Nanobody design against a Terrabacteria group protein-tyrosine-phosphatase

Target phosphatase: MSVQVIYPDDVWWLVPEKLAGMSRPPLEDLPQLYQAGMRGIVSVMDEPSGIEEYKKEGFQALWLPITGGKPPTVEQVKQFVQFAEPLIENNRPVVVHCTSGNRRTGTLLAAYLIAKGENLEKAIALVQEVRPTAELRDVQKQFLFDLPQLLN

Starting nanobody, numbered sequentially: QVQLQESGGGLVQPGSSLRLSCAASGFTFSLYAMHWVRQAPGKGPEWVSIISLLGGVTNYATSVKGRFSISRDNPSKTLYLQMNSLRPEDSAVYYCARSKGLLGIGSSSLSGVDYRGQGTQVTVSS

Predicted structure:
């Protein structure tokens, strides 16, 4: 019997087949994630667990620790863009995760769109359209509002 | 390979409207800011307009501001230029073009584009 490897159900796509979010993947799901086609994985957990396992399973991995409920820093947004852009341009999809795959993940993905030149309202609307549970906190929205000026 | 195909040009009278379309393929359309550029006979190319990835930010050359409107539809990978109140000096070949790199919105200029299409002719005369 031929079995098609599909992405875990929790993977949500900001940009189809290029850039996604998810909750923290169980270690036993990493082979499925890789075989389905994921190649980059970014953890925004505030501790480094999982990163070495991601590398062992063949992912390009980046750790950008964000305290729960807080926004990323401008430097972390720049690091994320520098990591993700070459992968996406070479058809190597990237997924970002925190614990639940909602607020910290959604904030960083919205920040990516703003770093690419998009406005705040459109960036947040897309994240919430594809992940309705990503209800960003006020401090996260304020960071996104400030981000264009901070990137100058 | 990047492909951009413009359409919708034609011969119209002053004061008329036209809507140009550009079909994109060969790249992830939703990841690029997009431009319109035009070139009149015997002149160098002139930047016309830019639109951000999701359409939330637009900008225009002073010569067309208030008369032209850029838009996009990411599901259909199509860029548009609505041209109202056309003047004889708007006569040109119009090209859609893809923005370079990360900071496409800050590059409201010819130096900010990397690929363009074959163009569509717009002629405004009585």
């Amino acid at each position: 019997m031929s079995v098609q490897v599909i992405y875990p159900d929790d993977v949500w796509w900001l940009v189809p087949e290029k850039l996604a979010g998810m909750s923290r993947p169980p270690l036993e799901d990493l082979p499925q994630l890789y075989q389905a086609g994921m190649r980059g994985i970014v953890s925004v957990m505030d501790e480094p667990s999982g990163i070495e396992e991601y590398k062992k399973e063949g992912f390009q991995a980046l750790w950008l620790p964000i305290t729960g409920g807080k926004p990323p820093t401008v430097e972390q947004v720049k690091q994320f863009v520098q990591f993700a852009e070459p992968l996406i341009e070479n058809n190597r999809p990237v997924v970002v995760h925190c614990t639940s795959g909602n607020r910290r993940t959604g904030t960083l993905l919205a920040a990516y769109l703003i770093a690419k030149g998009e406005n705040l309202e459109k960036a947040i609307a897309l994240v919430q359209e594809v992940r309705p549970t990503a209800e960003l906190r006020d401090v996260q929205k304020q960071f996104l509002f400030d981000l264009p000026q901070l990137l100058n | 390979q990047v492909q951009l195909q413009e359409s919708g040009g034609g011969l119209v009278q002053p004061g008329s409207s036209l809507r140009l379309s550009c079909a994109a393929s060969g790249f992830t359309f939703s990841l690029y800011a997009m431009h319109w550029v035009r070139q009149a006979p015997g002149k160098g190319p002139e930047w016309v307009s830019i639109i951000s990835l999701l359409g939330g930010v637009t900008n225009y050359a002073t010569s067309v501001k208030g008369r032209f409107s850029i838009s996009r539809d990411n599901p259909s990978k199509t860029l548009y230029l609505q041209m109202n109140s056309l003047r004889p000096e708007d006569s040109a070949v119009y090209y859609c073009a893809r923005s370079k790199g990360l900071l496409g919105i800050g590059s409201s200029s010819l130096s900010g584009v990397d690929y363009r299409g074959q163009g569509t002719q717009v002629t405004v005369s009585s």

All structures and outcomes here were computed predictions, not measurements.

1. After G55→I, the binder showed a large loss in predicted affinity relative to the starting design, which remained the reference (the best design so far). In CDR2, G55 had only grazed target E118 and K122, and the mutant could not be placed reliably. A branched side chain may have crowded the loop or prevented a backbone shape that glycine allows.

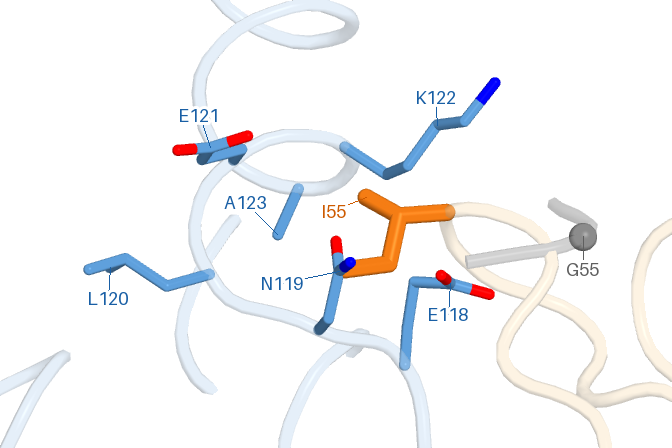
G55→I overlaid on the earlier pose near target E118 and K122, with the old residue gray, the new orange and the target's residues blue. Here and below, any dashes link polar atoms that lie close in one sampled model; only those that persist from model to model count as bonds in the text.

2. L54→Q pushed predicted binding sharply downward. Binder L54 had rested against target E118, K122 and L126, with a backbone hydrogen bond to E118. No dependable pose emerged with glutamine, suggesting that a polar amide suited this patch of leucine and side-chain carbons poorly.

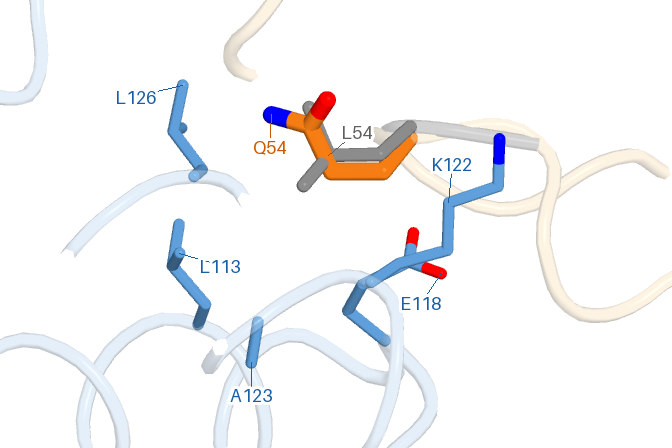
L54→Q overlaid on the earlier pose near target E118, K122 and L126.

3. The L31→S mutant gave a large predicted affinity loss. In CDR1, L31 had packed against target V15 and Y112 and made a backbone hydrogen bond to K116. Serine left the binding mode uncertain, probably because it was too small and polar to cover that hydrophobic surface.

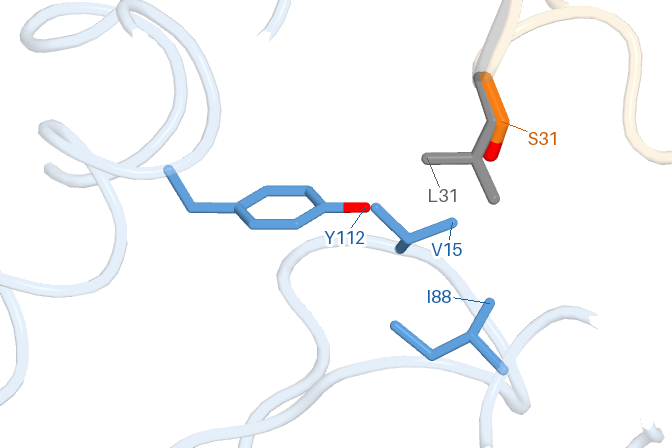
L31→S overlaid on the earlier pose near target V15, I88 and Y112.

4. Against the target, L54→Y with G56→S made for a far better predicted binder, which became the reference. Binder Y54 kept the backbone bond to target E118 and the packing against K122 and L126. Where binder G56 had made backbone bonds to target E118 and N119, serine hydrogen-bonded to E118 and leaned on K122. Binder T28 and Y32 gained hydrogen bonds to target E89 and E85, respectively, while binder L31 and L53 lost backbone bonds and I105 left target G117. This mutant alone could not separate the two mutations' contributions.

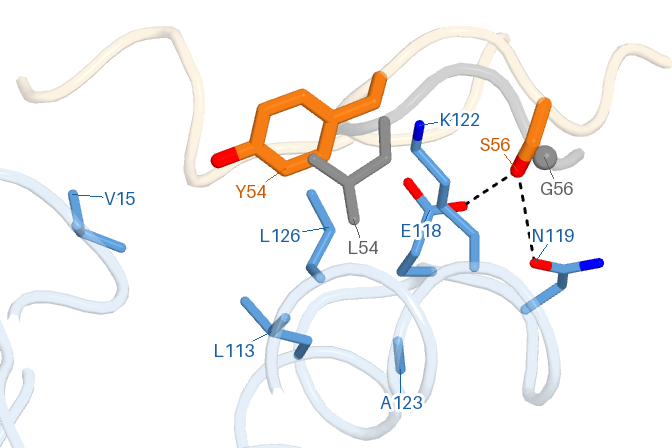
L54→Y and G56→S near target E118, N119, K122 and L126.

5. The T28→R mutant, set against the new reference, was predicted to be a much weaker binder. Binder T28 had held target E89 through backbone and side-chain hydrogen bonds, whereas arginine yielded no trustworthy pose. A short hydroxyl side chain apparently fitted better than a long positive one, despite the glutamate's opposite charge.

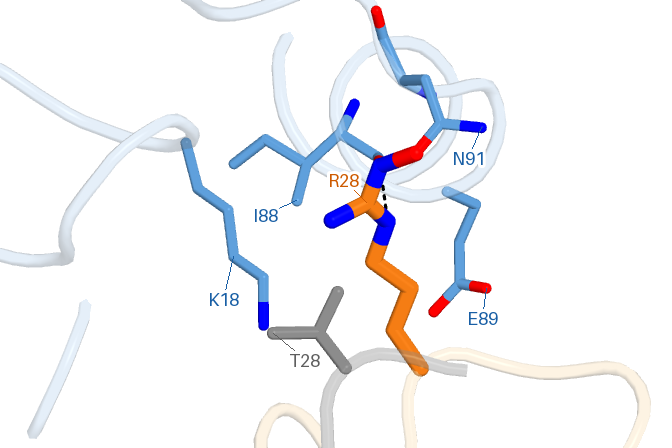
T28→R near target K18, I88 and E89.

6. I105→A in the binder produced roughly equivalent predicted binding and was not kept. In CDR3, I105 had only brushed target V81, Q82 and E85, and alanine made no lasting contact. Binder L102 traded target I114 and A115 for V81, and its backbone bond to A115 passed to binder L103. The isoleucine therefore seemed dispensable.

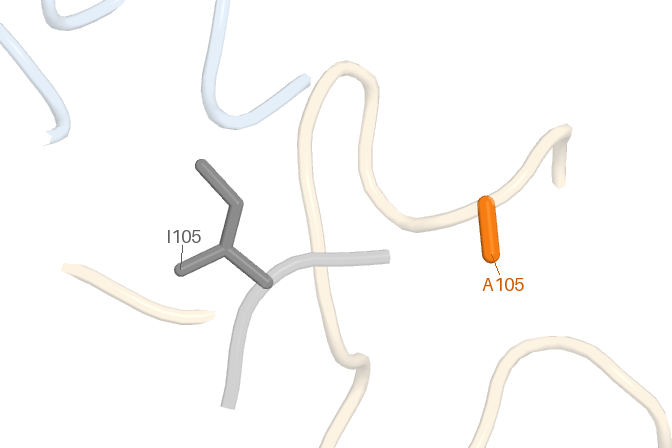
I105→A with the old binder overlaid on the new pose and no target residue close enough to draw.

7. After V57→D, the binder showed a gain in predicted affinity and became the reference. Valine had simply rested against target N119; aspartate kept that contact and added a hydrogen bond, while binder Y54 gained packing against target E118. The carboxylate plausibly gave the asparagine's amide a partner that valine could not.

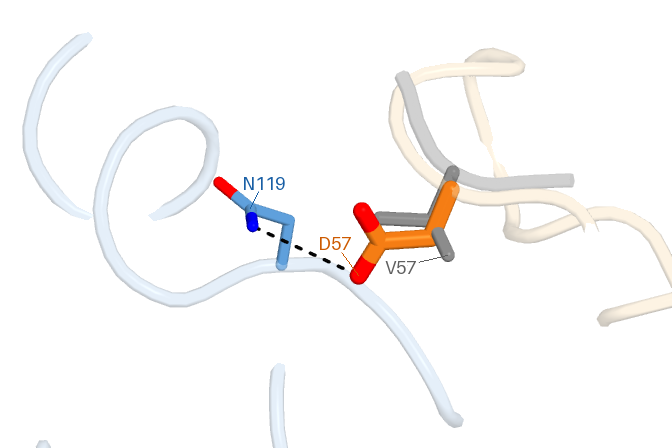
V57→D beside target N119.

8. S52→D drove predicted binding steeply downward. Binder S52 had touched and hydrogen-bonded to target E118, and the mutant had no convincing placement. Replacing a hydroxyl donor with a negative charge probably turned attraction to the glutamate into repulsion.

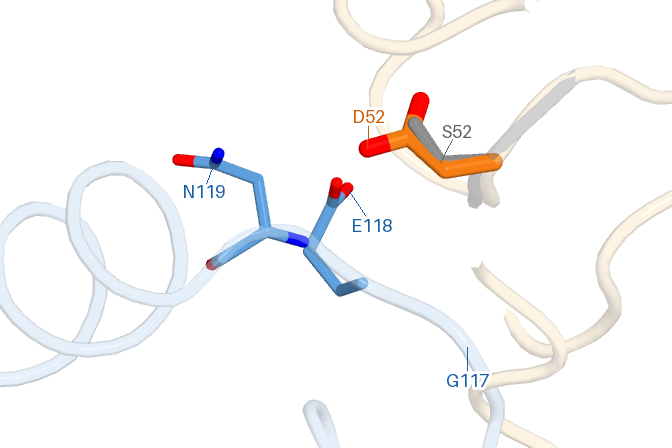
S52→D overlaid on the earlier pose near target G117, E118 and N119.

9. The S30→V mutant brought a predicted affinity gain and became the reference. Binder S30 had made no consistent target contact, and valine only just reached target V15. A little extra hydrophobic contact may have helped, but so faint a touch did not fully explain the gain.

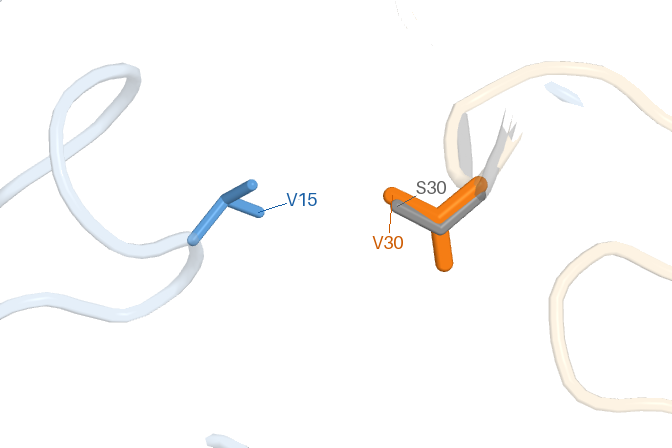
S30→V beside target V15.

10. F27→K made for a far worse predicted binder. Both side chains merely skimmed target E89. Binder R98 gained a salt bridge to that glutamate, but binder T28 lost its backbone bond to it, and binder L31 lost contact with target Y112. The phenylalanine may have supported the shape of CDR1, positioning its neighbors.

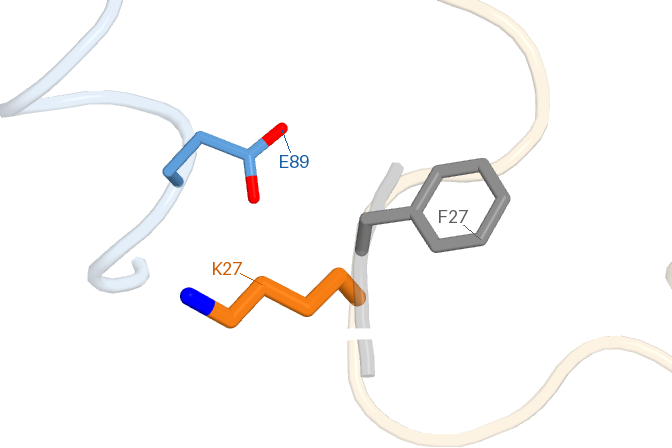
F27→K beside target E89.

11. The Y32→R mutant, set against the reference, was modelled as a weaker binder. Binder Y32 had hydrogen-bonded to target E85 and E89 and lain against E89 and K116. Arginine formed a salt bridge with E85 but brought positive charge near K116, and binder T28 lost contact with target K18. Repulsion and the missing tyrosine contacts likely outweighed the bridge.

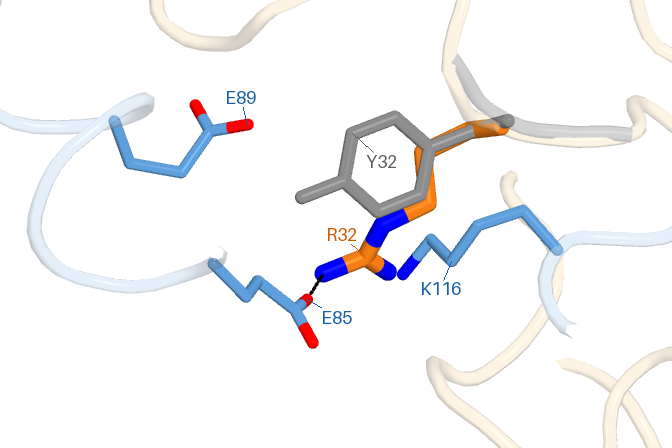
Y32→R near target E85, E89 and K116.

12. L53→F with L102→I produced much looser predicted binding than the reference. Binder L53 had nestled against target L113, K116, G117 and E118. Binder L102 had contacted target A115, P148 and L151, bonding backbone to backbone with A115. The mutant's pose was unresolved. Both replacements were hydrophobic, so size or shape was the likely problem, though neither could be blamed individually.

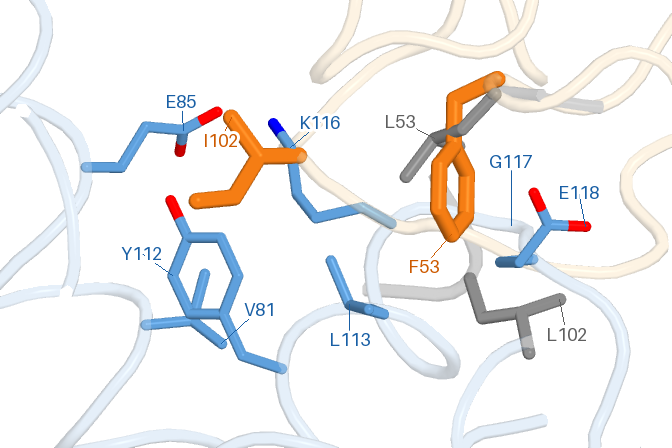
L53→F and L102→I overlaid on the earlier pose near target V81, L113, K116 and E118.

13. After S52→D was tried again, now with binder V30 present, predicted affinity again fell far below the reference. The serine's hydrogen bond to target E118 gave way to an uncertain pose, consistent with the same charge repulsion.

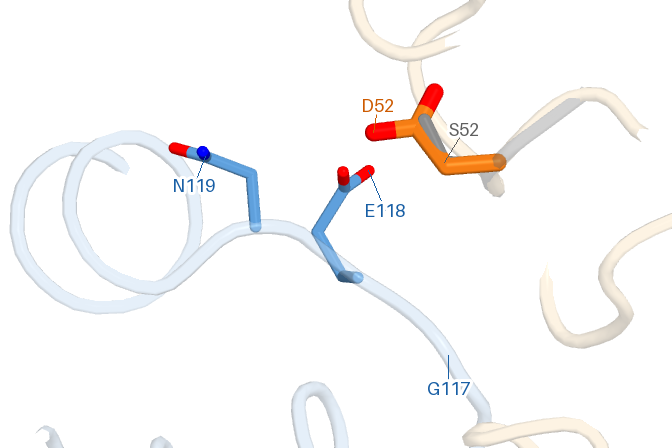
S52→D superimposed on the earlier pose beside target G117, E118 and N119.

14. L31→E sent predicted binding far downward. Binder L31 had by now settled against target I88 and Y112, and glutamate gave no reliable complex. Together with the serine result, this suggested that the site needed nonpolar bulk, since size alone did not suffice.

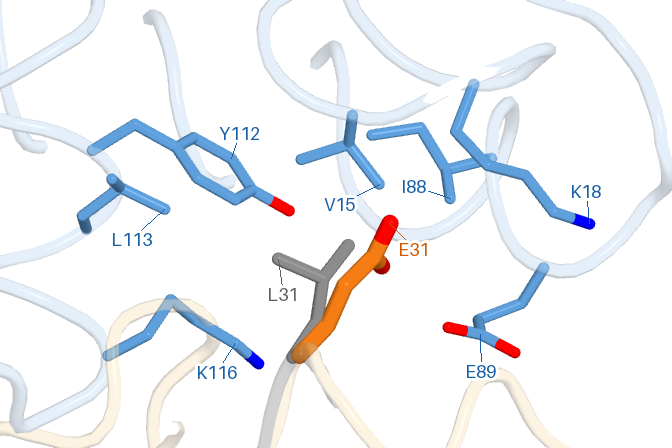
L31→E overlaid on the earlier pose near target I88, E89 and Y112.

15. The Y54→L reversion gave a predicted affinity loss. Leucine kept the backbone bond and packing with target E118 but lost K122 and L126, and binder Y32 lost its bond to target E85. With binder S56 retained, this isolated a benefit of tyrosine, probably from its broader ring.

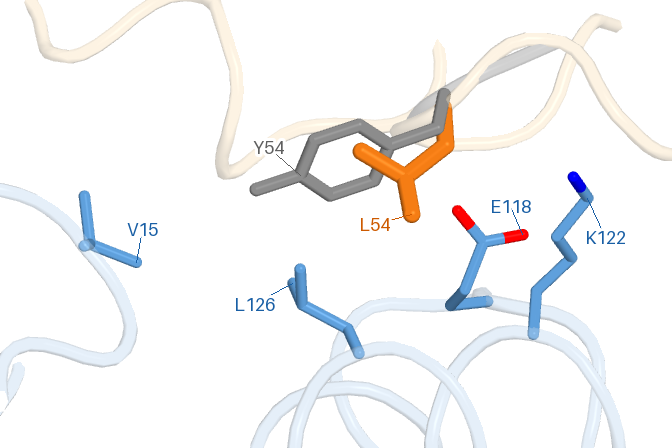
Y54→L near target E118, K122 and L126.

The best design overall was mutant 9, carrying S30→V, L54→Y, G56→S and V57→D. It had a confidently modelled interface and was predicted to bind far better than the start.

Final nanobody: QVQLQESGGGLVQPGSSLRLSCAASGFTFVLYAMHWVRQAPGKGPEWVSIISLYGSDTNYATSVKGRFSISRDNPSKTLYLQMNSLRPEDSAVYYCARSKGLLGIGSSSLSGVDYRGQGTQVTVSS

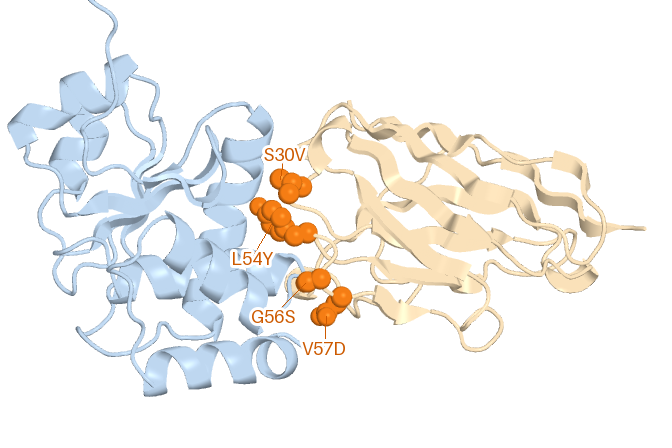
The final complex, with the target pale blue, the binder pale orange and side chains that differ from the start as orange spheres.

In the binder's CDR2, the predictions favored small hydroxyl residues at 52 and 56 bonding to target E118, although S56 was never tested alone. They also favored tyrosine at 54 across target K122 and L126, and aspartate at 57 facing target N119. In CDR1, they favored threonine at 28 for target E89, leucine at 31 against target I88 and Y112, and tyrosine at 32 spanning target E85 and E89. Hydrophobic residues at binder positions 27 and 30 were preferred despite little direct contact. Binder leucines completed the interface: L53 near target L113, L102 on target A115, P148 and L151, and L103 on target K78, V81 and L151.

The predictions disfavored giving the binder serine or glutamate at 31, aspartate at 52, glutamine at 54, isoleucine at 55, or F53 together with I102. They also went against positive side chains at 27, 28 and 32, even with target glutamates close by.